The target is a DUF600 family protein from Pseudomonadota.

Target sequence: MNNEASAIVIDLAKEFVSLVGSLDPGWTKAYYRFRAEELRYGSNASYVGGAGVTLVGAIRNGPFYELMNEKGSELLKHLDKKKGVFLLTVDNKLDYDIKFEWDDLHRWEISKMDGRSGIPEGI

Starting minibinder: MKEEISVEKLKEKGLVVITIKELLELAKELGFEPDPEDSAFVIPLKGKDAKKKLIVYYKFEDGKVLIRVAITD

Co-folded model of the target and the binder:
């Protein structure tokens, strides 16, 4: 991963830790999922905290999603990828992990619909 | 109707409740595939607004969709 891509990942992690900490100081782990379909992209997120697993609401956290989507798009551009999914995981020890999927754009879906947990699927 | 779901109308109205069918029609017109819980989706604009992006914030709730749109640089 080049220096620009690594710097973007660090920025994404810092912004995400900051947001989740403001939402629930008792949080332990959080997940940010970004999906790009060439020029169009989107994201969603969840965290584990005092009330169990909570989705990060886009309507209430618009500025956060706007910033993260911009940086996520820049990250894929620096990796020379037009399509893909990444999953950024952060914890309350400020450690982070990032995983990339370039073929299956449905990997790691985050949802609480239909009895789903809100934890990324398949981790 | 496209005029009732148009980007300009949604931007003007703020937070709106629409049907799942309406979301799928909007997504088809805009060329994206909604995730089950996508919180925010970004679409580059074309033509005279080519420097701008459409942001679609949506959430599935109780068989319907809460949606808000914004345009940003």
């Amino acid at each position: 991963m080049n220096n620009e891509a690594s710097a973007i990942v660090i920025d994404l992690a810092k912004e995400f830790v900051s947001l989740v900490g403001s939402l629930d100081p008792g949080w332990t782990k959080a997940y940010y999922r970004f999906r790009a379909e060439e020029l169009r992209y989107g994201s969603n997120a969840s965290y584990v905290g005092g009330a169990g697993v909570t989705l990060v609401g886009a309507i209430r956290n618009g500025p956060f999603y706007e910033l993260m989507n911009e940086k996520g798009s820049e990250l894929l551009k620096h990796l020379d990828k037009k399509k893909g999914v990444f999953l950024l995981t952060v914890d309350n020890k400020l450690d982070y992990d990032i995983k990339f999927e370039w073929d299956d754009l449905h990997r790691w879906e985050i949802s609480k619909m239909d009895g789903r947990s809100g934890i990324p699927e398949g981790i | 109707m496209k005029e009732e779901i148009s980007v300009e109308k949604l931007k003007e109205k703020g937070l709106v409740v629409i049907t799942i069918k309406e979301l799928l029609e909007l997504a088809k017109e805009l060329g994206f595939e909604p995730d089950p819980e996508d919180s925010a989706f970004v679409i580059p604009l074309k033509g005279k607004d080519a420097k701008k992006k459409l942001i679609v914030y949506y959430k599935f709730e109780d068989g319907k969709v809460l949606i808000r749109v914004a345009i940003t640089d």

All structures and changes in binding described here are a computer model's predictions, with nothing measured in the lab.

What does Y58W do in the binder's third strand?

Result: The mutant is predicted to bind far worse than the starting sequence, which remains the working design. Y58 has no steady contact with the target, yet with the larger tryptophan the model cannot place the binder confidently. The contacts do not explain the loss.

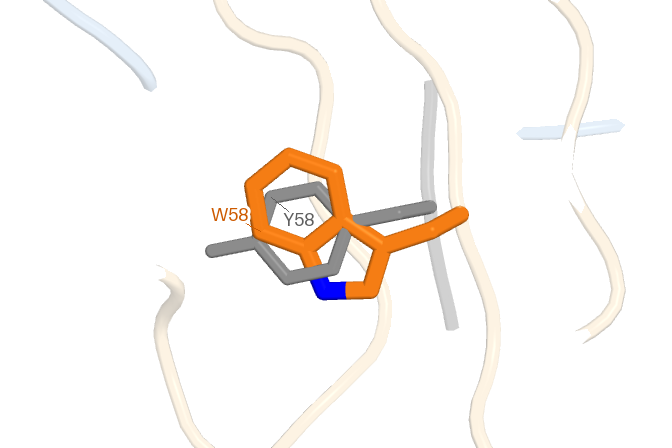
Y58W, with the old side chain in gray and the new one in orange; target residues, blue in the close-ups, are too distant to appear here. Dashes in these pictures mark polar contacts in a single prediction; the text goes by what most predictions agree on, which may be fewer bonds.

How does R68F, in the fourth strand, fare?

Result: A much weaker binder is expected. The binder's R68 hydrogen bonds to the backbone of target I59. A phenylalanine side chain cannot donate that bond, which may be why the mutant has no reliable docking position.

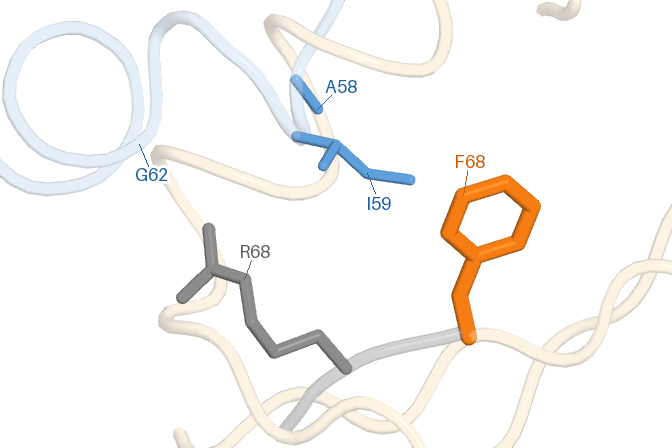
R68F overlaid on the earlier design's pose, with target A58, I59 and G62.

What happens with the loop mutation E33H?

Result: Predicted binding falls sharply. The binder's E33 makes a backbone hydrogen bond to target R35 and sits near the like charge of target E37. Histidine should ease that repulsion, but the modelled complex becomes uncertain. Perhaps an acid beside the positive R35 is worth more than the repulsion costs.

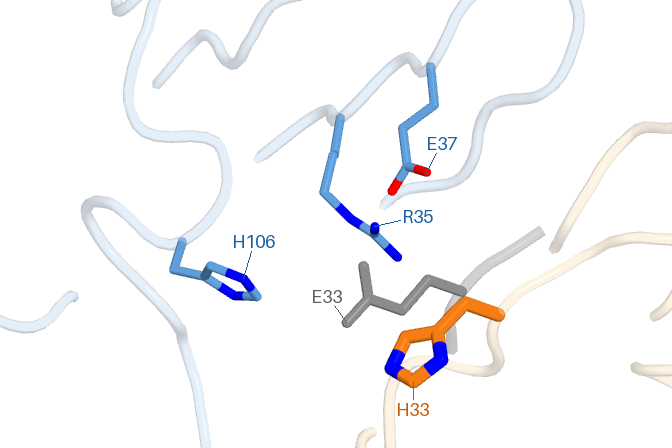
E33H beside target R35, E37 and H106.

And E37L, further along the same binder loop?

Result: This mutant is predicted to bind worse. The binder's E37 rests against target L55, S111 and M113 and makes a backbone hydrogen bond to N44. Leucine might seem suited to the two hydrophobic neighbours, but it yields no dependable pose, suggesting that glutamate's polar tip or reach matters.

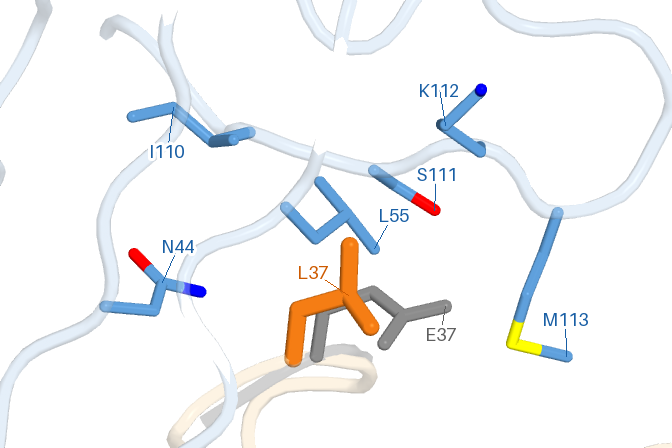
E37L among target N44, L55, S111 and M113.

What comes of F32R, also in this loop?

Result: The model predicts far worse binding. The binder's F32 lies against target R40, and aromatic rings pair well with arginine. The mutation puts two positive charges together, a plausible reason why the binder no longer docks convincingly.

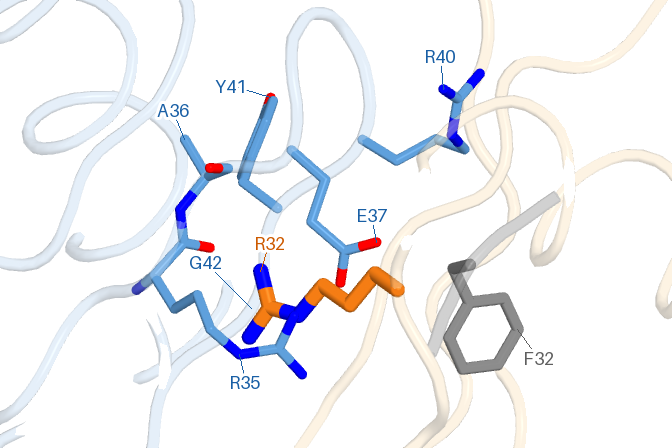
F32R laid onto the earlier design's pose, near target R35, E37 and R40.

How does the third strand take F60M?

Result: It is expected to make a much weaker binder. The binder's F60 touches target M113, and with methionine in its place the arrangement of the complex is in doubt. Both side chains are hydrophobic, so methionine's shape or flexibility may be the problem.

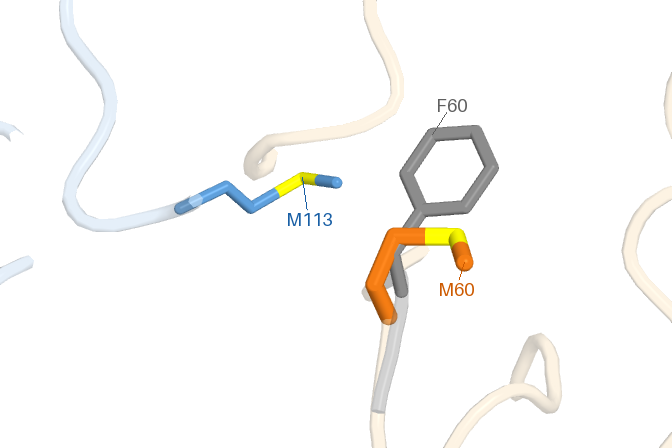
F60M superimposed on the earlier design's pose, with target M113.

What about D38L in the second strand?

Result: The mutant is predicted to bind far worse. The binder's D38 only grazes target S43 and N44, yet leucine leaves the model without a trustworthy pose. A small polar side chain may suit these polar neighbours better than a bulkier, greasy one.

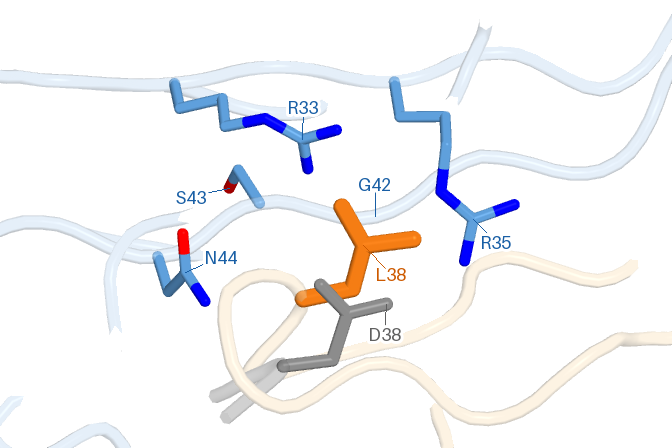
D38L on the earlier design's pose, with target R33, R35, S43 and N44.

What does V42T change, along the same strand?

Result: This mutant is predicted to bind far better and becomes the working design. The binder's V42 shares a backbone hydrogen bond with target Y41 and leans on Y41 and N69. Threonine has nearly the same branched shape and keeps both Y41 contacts, while its hydroxyl allows a hydrogen bond to N69. Giving that amide a polar partner probably helps.

Nearby contacts shift too. Binder P36 gains a backbone hydrogen bond to target S111, and target N44 trades its bond with binder E37 for bonds with binder D38 and S39.

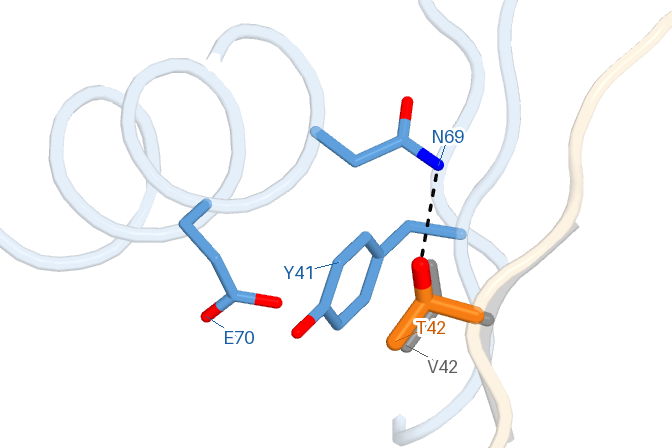
V42T with target Y41, N69 and E70.

With T42 in place, what does K59Y do?

Result: Expect a far weaker binder. K59, in the binder's third strand, just brushes target I59, and the tyrosine mutant cannot be positioned with confidence. So slight a contact does not account for the drop.

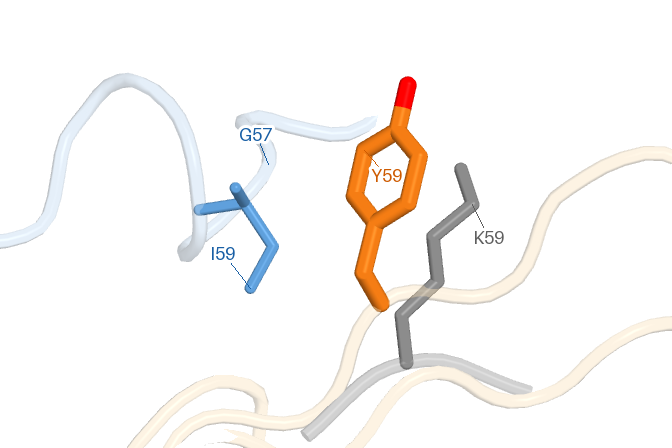
K59Y near target G57 and I59.

How about Y58P, next door?

Result: Modelled binding is much worse. In the working design, Y58 makes only glancing contact with target A58 and I59. Proline lacks the backbone NH that strands use to pair, so the uncertain pose may reflect a disturbed sheet. Together with Y58W, this hints that the tyrosine supports the binder's own structure.

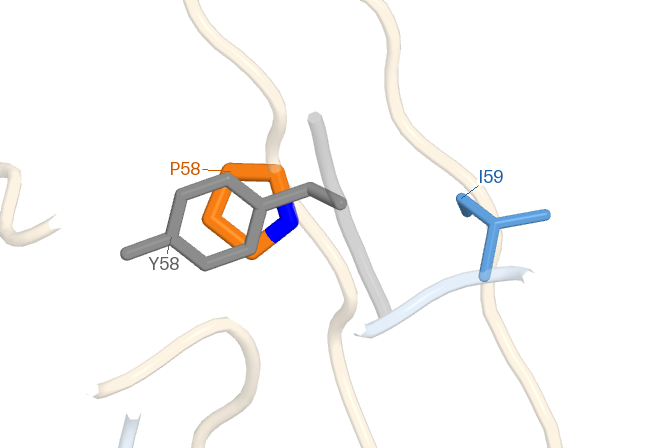
Y58P overlaid on the earlier design's pose, with target I59.

Back in the loop, what is the effect of G31A?

Result: Predicted binding is about the same, and the working design keeps glycine. The binder's G31 makes a backbone hydrogen bond to target R40. Alanine preserves it and adds some packing against R40, so there seems to be room for a methyl group but little reward.

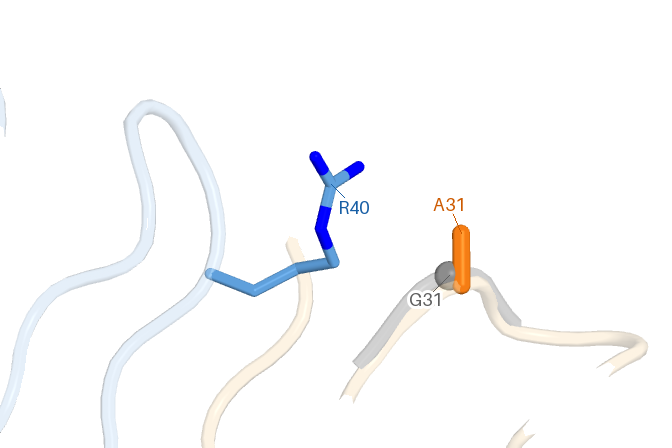
G31A beside target R40.

What does the second strand make of D38Y?

Result: The mutant is expected to be a far weaker binder. In the working design, D38 makes a backbone hydrogen bond to target N44, whereas tyrosine lies against target L55 and G57. The preceding loop also loses contacts: binder F32 leaves target R40, and binder E33 and P36 lose backbone hydrogen bonds to target E37 and S111, respectively. As with leucine, extra bulk or the missing charge may unsettle this stretch.

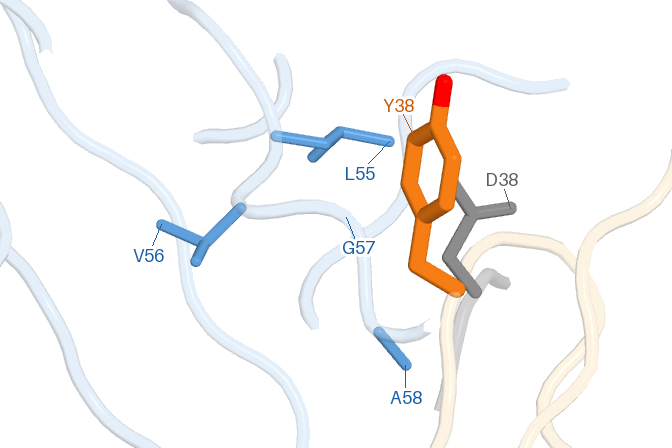
D38Y with target L55, V56, G57 and A58.

What if G31D puts an acid in the loop?

Result: There is little predicted change, so glycine stays. Aspartate keeps the backbone hydrogen bond to target R40, packs against it and forms a salt bridge with it. Meanwhile, binder K53 loses its packing against target E70. The gain and loss may cancel, or the new charge pair may simply be worth little.

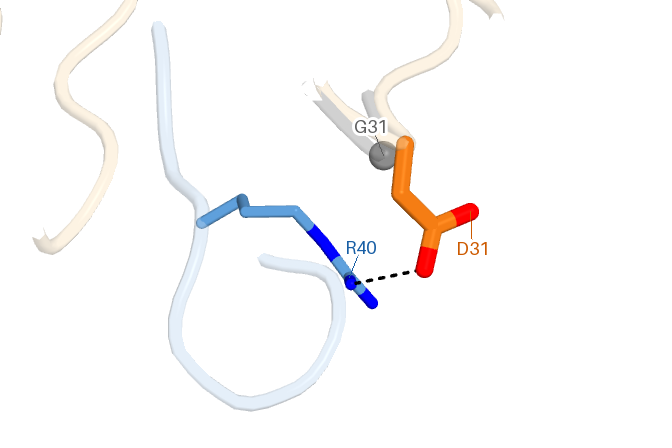
G31D next to target R40.

How does the loop respond to P36S?

Result: The mutant is predicted to bind better, and P36S joins V42T in the working design. The binder's P36 sits against target E109 and makes a backbone hydrogen bond to S111. Serine instead nestles against target N44 and hydrogen bonds to both N44 and the backbone of I110.

Around it, binder D35 gains packing against target R35, and binder E37 gains packing against target M113 and a hydrogen bond to its backbone. Binder F32 loses contact with target R40, while binder E33 and D38 give up backbone hydrogen bonds to target E37 and N44. Exchanging proline's rigid ring for a small hydroxyl side chain may let the loop settle into a better overall fit.

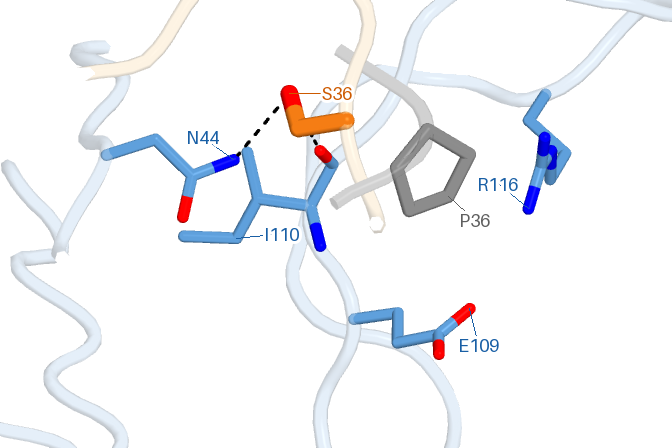
P36S among target N44, E109, I110 and R116.

What does the longer acid of G31E do?

Result: Binding is expected to be essentially unchanged, and the mutation is not kept. Glutamate packs against target R40 and forms a salt bridge, but glycine's backbone hydrogen bond is gone. Binder S36 also loses its bond to target I110, and binder D35 and K53 stop packing against target R35 and E70. Again, more side-chain contact with R40 brings no net gain.

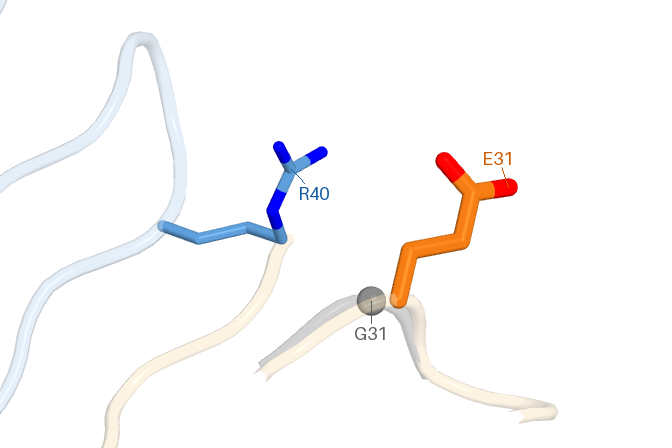
G31E alongside target R40.

What about an aromatic ring in the binder's loop, with E37Y?

Result: A weaker binder is predicted. In the working design, E37 fits against target L55, S111 and M113, hydrogen bonding to S111 and the backbones of K112 and M113. Tyrosine retains only the packing against M113. Binder S36 also loses its bond to target I110, and binder F60 parts from M113. Since leucine also fares worse, the carboxylate appears more useful here than hydrophobic surface.

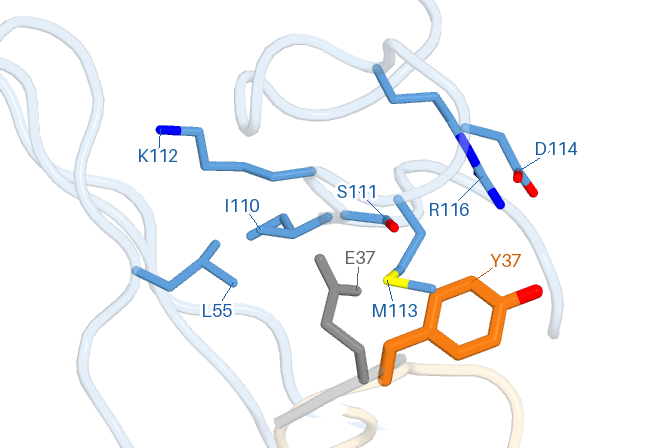
E37Y with target L55, I110, S111, K112 and M113.

How does F60L fare in the third strand?

Result: It is predicted to bind about as well as the working design, which keeps F60. Leucine touches target M113 just as phenylalanine does, so a ring seems unnecessary. Its branched shape may serve better than flexible methionine, although F60M is a mutant of the starting sequence and the comparison is imperfect.

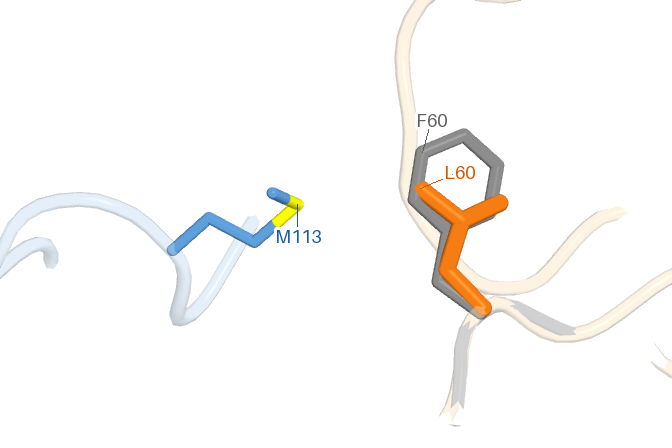
F60L beside target M113.

The best design overall is V42T+P36S, which has a confidently modelled interface and is predicted to bind far better than the start.

Final sequence: MKEEISVEKLKEKGLVVITIKELLELAKELGFEPDSEDSAFTIPLKGKDAKKKLIVYYKFEDGKVLIRVAITD

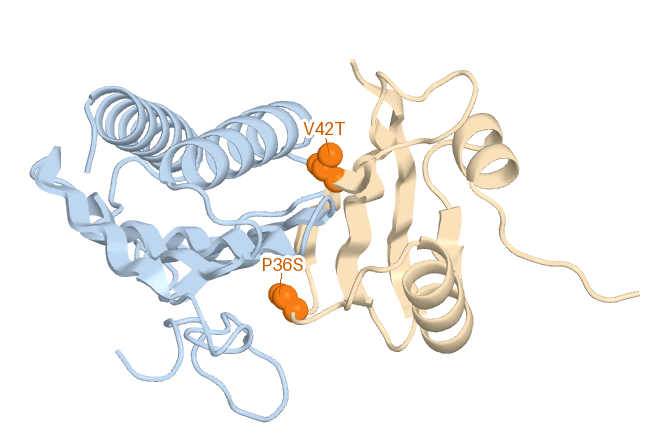
The whole final complex, with the target in pale blue, the binder in pale orange and the mutated side chains, S36 and T42, as orange spheres.

What does this target want from a binder? The predictions favor a paired strand supported by well-placed polar side chains. Binder A40 and T42 bond backbone to backbone with target S43 and Y41, and threonine at 42 adds a hydrogen bond to target N69 without adding bulk. In the binder's loop, they favor a small hydrogen-bonding serine at 36, facing target N44 and I110, and glutamate at 37, reaching target S111 through M113. The binder's acidic E33 and D35 pair with target R35, and D35 also with R33.

Elsewhere on the binder, the predictions favor keeping R68 for the backbone of target I59, and phenylalanine or leucine at 60 against target M113. Position 31 accepts alanine or either acid without benefit, even when a salt bridge forms. They argue against hydrophobic or aromatic replacements at 37, 38 and 68, and against arginine at 32, histidine at 33 and methionine at 60. They also favor leaving Y58 and K59 alone: a residue that hardly meets the target can still be costly to change.